Student: The target is an HPt domain-containing protein from Nitrosopumilus: MSDEFLAVATREIGEDLAGLEAIFTICKNDRDVISNADNFQKHTHKIRGLAPMMGKASLGKISGSLDTLLKTVLPGNDVDGIFDLLSEILPFMKSLMADDACDFLAVEEKISKIQNVSN

The starting minibinder is: SELVKYPILRAFLRAYAEAYNEIDDENAKISSVEGKIANTERVAAEFLDEKNAFIDREGRKHRLTPALVREIKRILKEANDVFVAVLVKKAQ

This is the structural model for those sequences.
Amino acid sequence: MSDEFLAVATREIGEDLAGLEAIFTICKNDRDVISNADNFQKHTHKIRGLAPMMGKASLGKISGSLDTLLKTVLPGNDVDGIFDLLSEILPFMKSLMADDACDFLAVEEKISKIQNVSN
Amino acid sequence: SELVKYPILRAFLRAYAEAYNEIDDENAKISSVEGKIANTERVAAEFLDEKNAFIDREGRKHRLTPALVREIKRILKEANDVFVAVLVKKAQ
Repeated sequence: MSDEFLAVATREIGEDLAGLEAIFTICKNDRDVISNADNFQKHTHKIRGLAPMMGKASLGKISGSLDTLLKTVLPGNDVDGIFDLLSEILPFMKSLMADDACDFLAVEEKISKIQNVSN
Repeated sequence: SELVKYPILRAFLRAYAEAYNEIDDENAKISSVEGKIANTERVAAEFLDEKNAFIDREGRKHRLTPALVREIKRILKEANDVFVAVLVKKAQ
């Protein structure tokens, strides 16, 4: 992949990560996150497809897991612990852009645990 | 030329990213992937062919010279094999 394409993709993902951070900054608890789930999901949906194109498999997988979770918290669902989860995962997603080898398995397990409780 | 090249590359990248998500959501088979690849390539060609000019978000018109079109097509071709491989792997 050319340096030009790499720069475009990096900029696109960076904008979506900043978008996630901006939404999270106005949230105070799980209910605020649930109320903004569709706005979060717009960004996780884009990163889910963009990251694999750059070979950022771990970022793509984490974004896909969050995207699935955010779809399940739309009207009619309560999800305890989603605020604390995002507070940890959003900084970790930025780290995965720099180093895809970061241990993401522990983070995946946390997402999976929340999804199982919600089912 | 950067003002024109960036939006075109962005559109191509976003088309492939969306194709990836559609495959993931639909559990699409490999034959469906070929159709999504062809559609992505058609979208990219439309940006380059009929629009020998690009209007940025400030309303400024930028022309696509033949040299710029060739450069963009070369960049897209280099990325295409990578993106196709990612889509095929996702469908498996």

Tutor: Every structure and effect here comes from a computed prediction of the interface, not a measurement.

Student: Is mutating the binder's K to E at position 5, Y to F at position 16 and E to K at position 71 neutral for binding?

Tutor: No, it's predicted to be beneficial, and this becomes the working design. Position 71 trades repulsion from target E4 for a salt bridge, and F16 rests against target M53. Both plausibly help, although E5 puts a new negative charge near target E4.

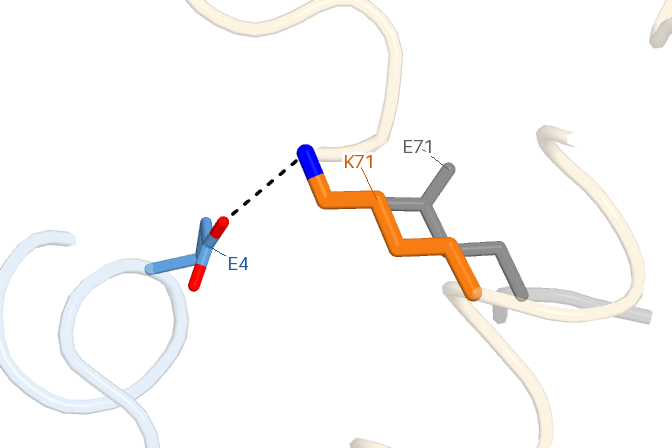
E to K at position 71 beside target E4, with the old side chain gray, the new one orange and the target's residues blue. Each close-up shows one of several predicted models, with close polar atoms joined by dashes; the text follows the consensus of the predictions, so the two can differ.

Student: How would you describe the impact of P to N at position 7, N to L at position 80 and F to L at position 83?

Tutor: Negative, the prediction says. Positions 7 and 80 make no lasting contact. The smaller L83 keeps target M53 and reaches P52, but gives up M1 and F5, which may be the cost.

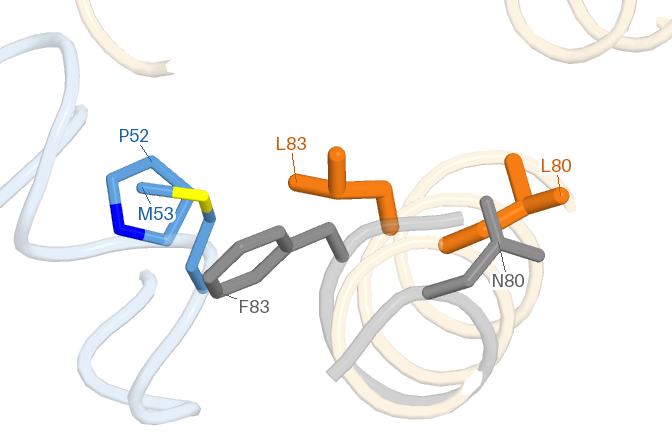
F to L at position 83 and N to L at position 80, with target P52 and M53, the old binder overlaid on the new pose.

Student: Explain what E to K at position 5, L to V at position 9 and A to F at position 79 do.

Tutor: They greatly impair predicted binding. K5 gains a salt bridge to target E4, but the shorter V9 loses target E4 and F5. Bulky F79 still meets target F5 and may crowd out the binder's F12 and I75, which lose it.

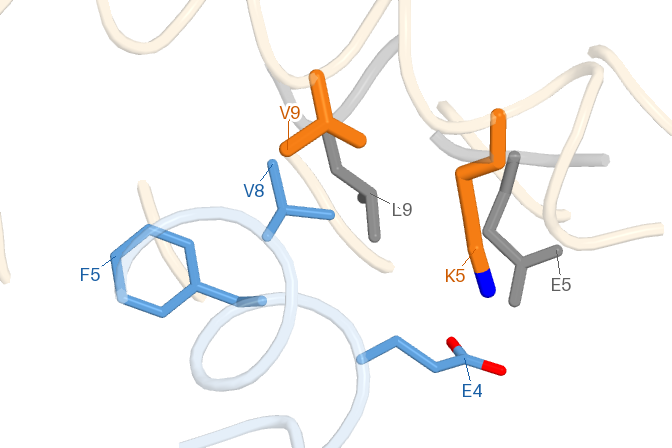
L to V at position 9 and E to K at position 5, with target E4, F5 and V8.

Student: Are L to Q at position 3 and F to W at positions 16 and 83 expected to increase affinity?

Tutor: No; a large decrease is expected. Q3 loses only faint contacts and W16 keeps target M53, but W83 leaves target M1, F5 and M53. The binder shifts and its K71 salt bridge breaks, perhaps because the larger rings fit poorly.

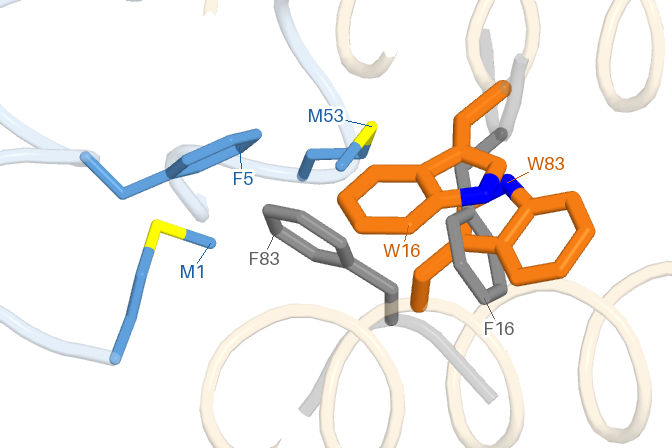
F to W at positions 83 and 16, with target M1, F5 and M53.

Student: Is the design with F to L at positions 12 and 83 and E to A at position 46 predicted to bind better?

Tutor: No, predicted far worse. L12 only grazes target F5, L83 loses its contacts, and the binder's V86 leaves target P52 and M53, suggesting a loosened hydrophobic patch. Position 46 stays outside the interface.

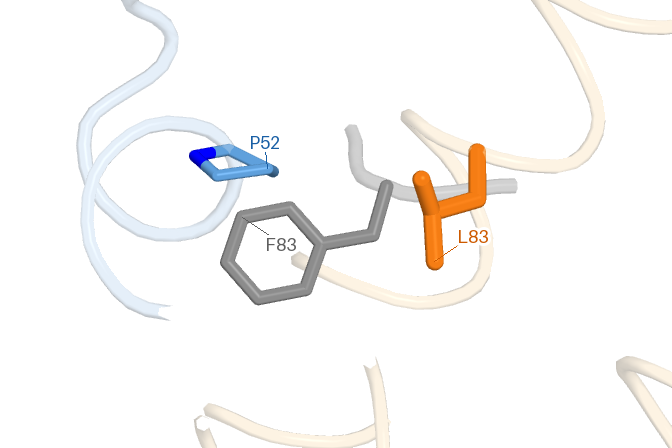
F to L at position 83, with target P52, the old binder overlaid on the new pose.

Student: Are R to G at position 57, L to A at position 76 and F to W at position 83 neutral?

Tutor: No, they're detrimental in the model. G57 removes a positive charge near target R11, A76 loses a faint contact, and W83 trades target M1 and F5 for G49 and P52. The binder's L9 and F12 also lose target F5, which may matter.

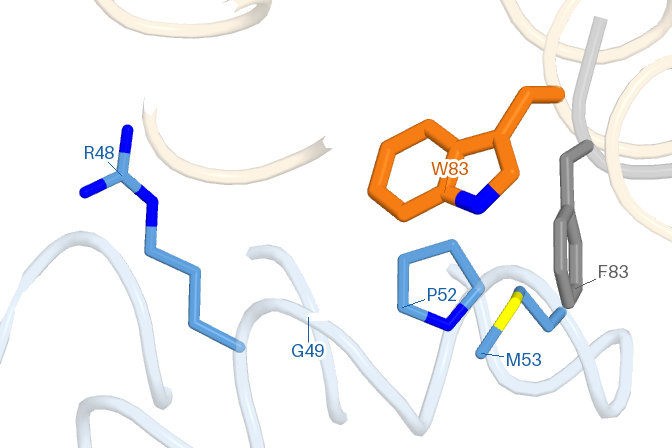
F to W at position 83, with target G49, P52 and M53, the old binder overlaid on the new pose.

Student: What is the impact of N to K at position 21, L to Y at position 76 and E to G at position 78?

Tutor: Strongly negative, by prediction. No reliable bound arrangement emerges, so the new contacts are unknown. N21 normally hydrogen-bonds to target H45, R48 and the G49 backbone, while the other two positions only brush the target, so losing N21 is my suspect.

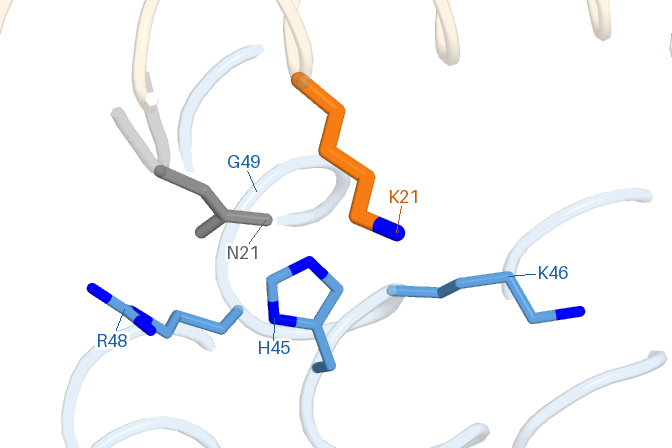
N to K at position 21, overlaid on the earlier pose, with target H45, R48 and G49.

Student: Explain what F to Y at position 12, K to R at position 71 and V to M at position 86 do.

Tutor: They impair modelled binding. All three keep their partners, although R71 retains only the salt bridge to target E4, without the packing. The binder's Y20 loses target G49 and M53, possibly displaced by the longer M86.

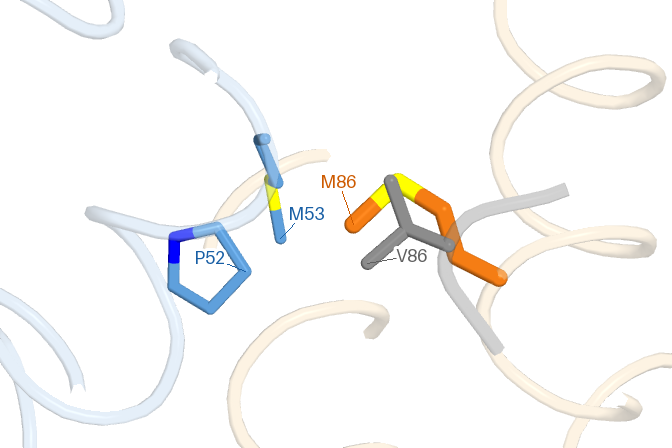
V to M at position 86, with target P52 and M53.

Student: Should L to H at position 13, R to D at position 14 and R to V at position 57 increase affinity?

Tutor: No; a large decrease is expected. The more polar H13 loses target L50 and M53. D14 pairs with target K46 but faces target E12 with a like charge, where arginine forms a salt bridge. Either loss could outweigh removing R57's repulsion from target R11.

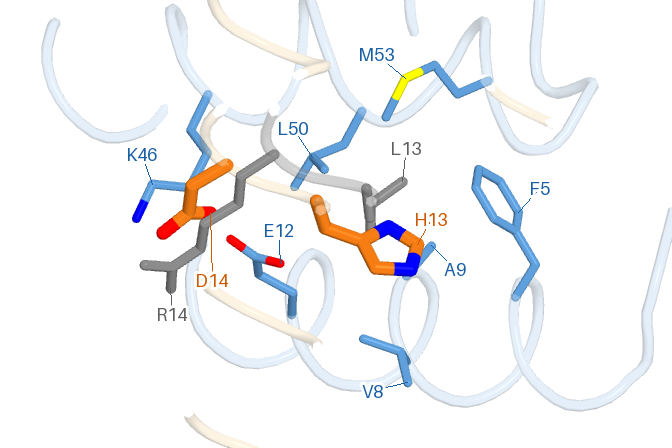
L to H at position 13 and R to D at position 14, with target E12, K46, L50 and M53.

Student: Do N to Q at position 21, K to L at position 71 and L to V at position 76 make a better binder?

Tutor: No, predicted far worse, with no dependable placement on the target. Glutamine may be too long for N21's hydrogen bonds, and leucine cannot form a salt bridge with target E4.

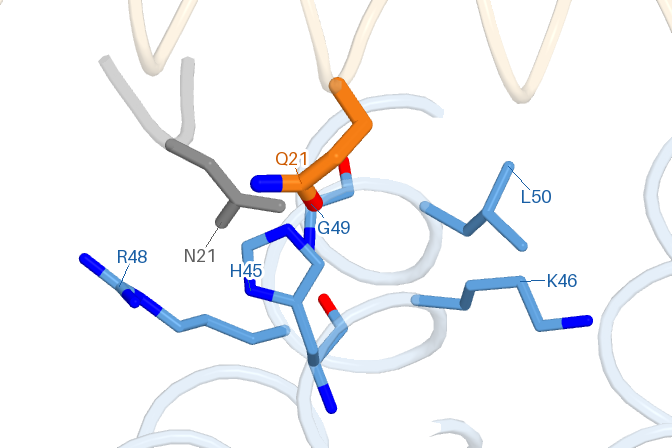
N to Q at position 21, overlaid on the earlier pose, with target H45, R48 and G49.

Student: Are Y to M at position 20, K to H at position 71 and A to N at position 79 neutral?

Tutor: No, they're predicted to be very detrimental, and the complex is too uncertain to read. Plausible costs are removing Y20's ring from target G49, P52 and M53, weakening the charge facing target E4, and putting a polar group beside target F5.

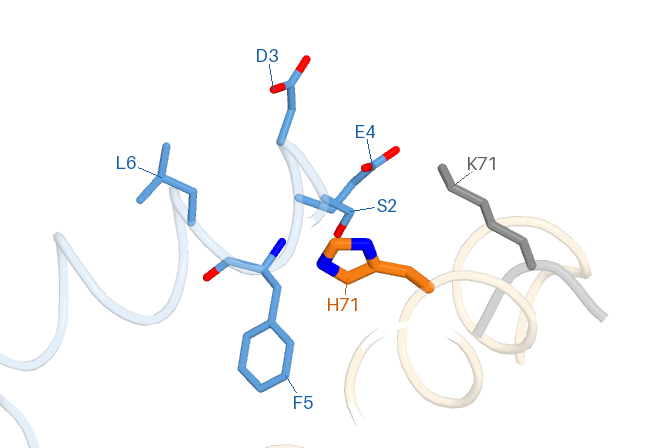
K to H at position 71, overlaid on the earlier pose, with target E4 and F5.

Student: How would you describe S to K at position 1, R to H at position 10 and V to M at position 86?

Tutor: Strongly negative, as computed. K1 loses a marginal contact, H10 hydrogen-bonds to target E12, and M86 keeps its partners. The binder's Y6 stops packing against target V8 and R11, but the contacts don't clearly explain so large a drop.

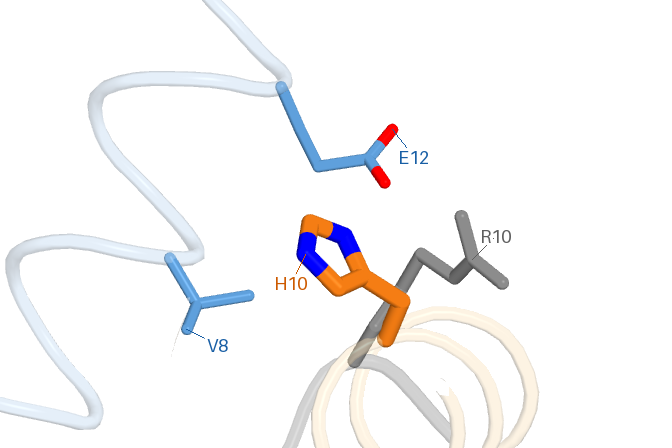
R to H at position 10, with target V8 and E12.

Student: Explain what R to Y at position 14, E to P at position 78 and V to I at position 82 do.

Tutor: They severely impair predicted binding. Y14 leans on target K46 but replaces the salt bridge to target E12 with a hydrogen bond. Positions 78 and 82 lose light contacts, and proline may distort the binder's third helix.

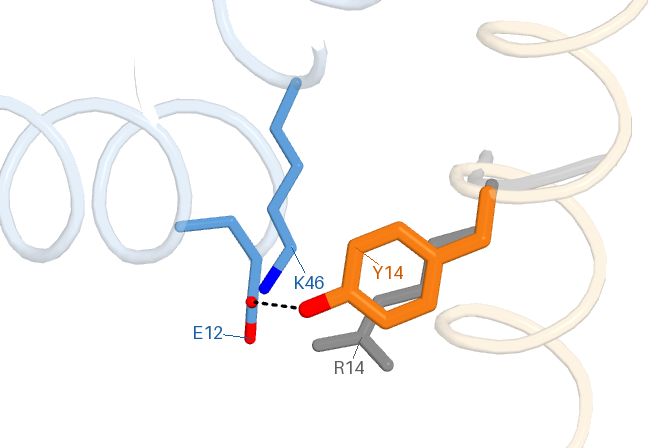
R to Y at position 14, with target E12 and K46.

Student: Are F to V at position 16, N to D at position 21 and I to G at position 75 expected to raise affinity?

Tutor: No; a steep fall is expected, with no trustworthy pose. Aspartate lacks N21's side-chain hydrogen-bond donor, while the smaller V16 and G75 probably sacrifice packing against target M53 and F5, respectively.

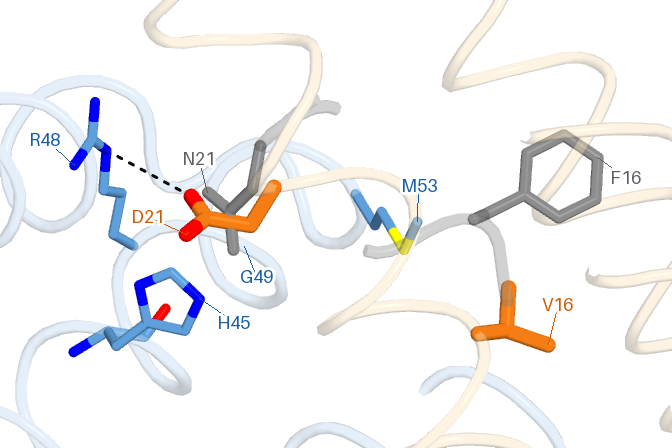
N to D at position 21 and F to V at position 16, with target H45, R48, G49 and M53.

Student: Is the design with Y to F at position 6, L to V at position 9 and N to F at position 21 the better binder?

Tutor: No, predicted far worse, and its placement is unresolved. Phenylalanine can replace neither Y6's hydrogen bond to target E12 nor N21's polar network, which may explain the result.

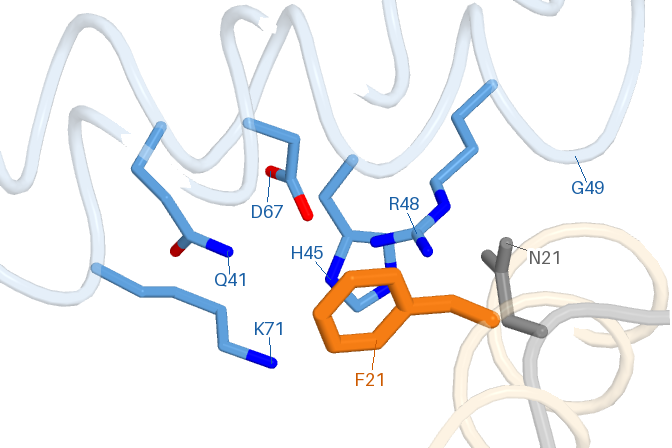
N to F at position 21, with target H45, R48 and G49.

Student: Are F to Y at position 16, R to Q at position 57 and F to L at position 83 neutral?

Tutor: No, they're predicted to be detrimental. Y16 keeps target M53 and Q57 removes a repulsion, but L83 disengages and the binder's L9 loses target E4 and F5. Thinner packing is a possible cause.

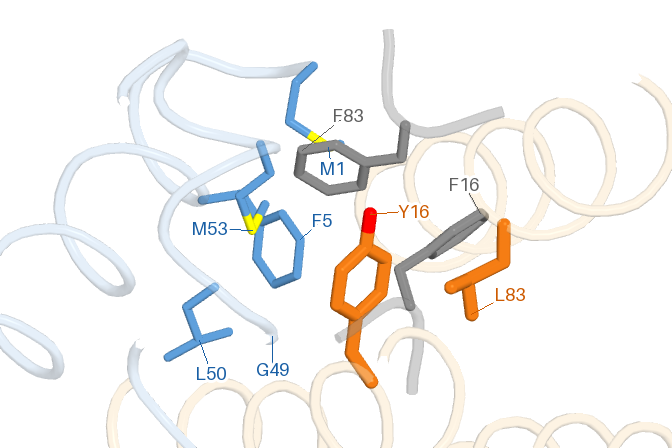
F to Y at position 16 and F to L at position 83, with target M1, F5 and M53.

Student: What is the impact of L to A at position 13, D to S at position 56 and N to L at position 80?

Tutor: Positive, the prediction says, so this becomes the working design. A13 keeps target F5 and L50 while releasing A9 and M53, and the binder's F16 now reaches target F5. The smaller residue may make room for that ring. S56 and L80 have no stable target contact but could help indirectly.

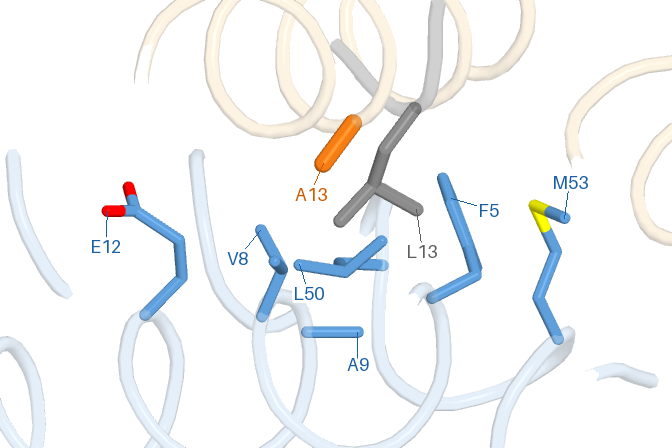
L to A at position 13, with target F5, A9, L50 and M53.

Student: Explain what F to L at positions 12 and 83 and G to A at position 59 do.

Tutor: They enhance predicted binding and join the working design. L12 now grazes target F5, L83 keeps target M53, and the binder's N21 gains a hydrogen bond to target R48. A59, away from the interface, may stabilize the second helix. Both leucines also appear in a far worse design, so context seems to matter.

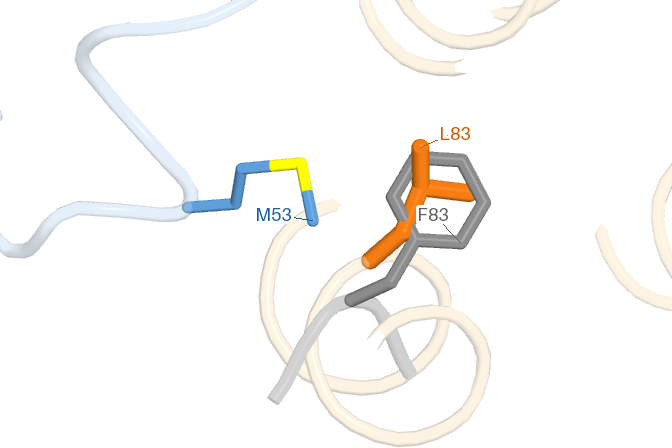
F to L at position 83, with target M53.

Student: Should A to H at position 17, Y to N at position 20 and E to T at position 78 increase affinity?

Tutor: No; a large decrease is expected, without a credible bound structure. A17 lies against target G49 and L50, where histidine probably lacks room, and asparagine is unlikely to cover target G49 and P52 as Y20 does.

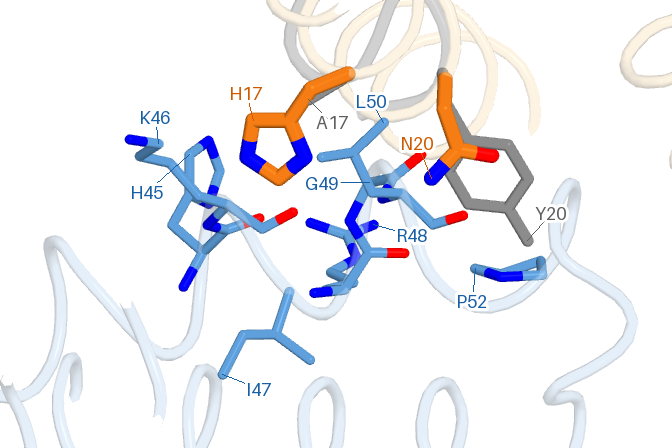
A to H at position 17 and Y to N at position 20, overlaid on the earlier pose, with target G49, L50 and P52.

Student: Which design is best overall?

Tutor: The working design, carrying E5, L12, A13, F16, S56, A59, K71, L80 and L83. It has a confidently modelled interface and is predicted to bind far better than the start: SELVEYPILRALARAFAEAYNEIDDENAKISSVEGKIANTERVAAEFLDEKNAFISREARKHRLTPALVRKIKRILKEALDVLVAVLVKKAQ

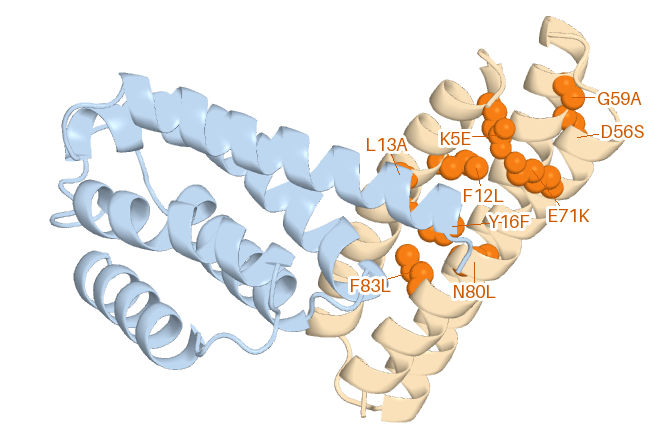
The final complex, with the target pale blue, the binder pale orange and side chains that differ from the start as orange spheres.

Student: What does this target want from a binder?

Tutor: The mutations come in groups, so individual roles are inferred. The predictions favor well-fitted hydrophobic cover for target F5, V8, G49, L50, P52 and M53. The binder's first helix supplies leucine at 9, rings at 6, 16 and 20, and small residues at 13 and 17. Its third helix adds nonpolar side chains at 75, 79, 82, 83 and 86.

Around that patch, they favor complementary charges: binder K71 against target E4, binder R14 against target E12, and the unvaried binder D24 and D25 against target R48. They also favor asparagine at 21, hydrogen-bonded to target H45 and R48; every design replacing it lacks a reliable pose.

They disfavor designs with tryptophan at 16 or 83, larger residues at 17, 79 or 86, valine at 9, no positive charge at 14 or 71, or proline or glycine in the third helix.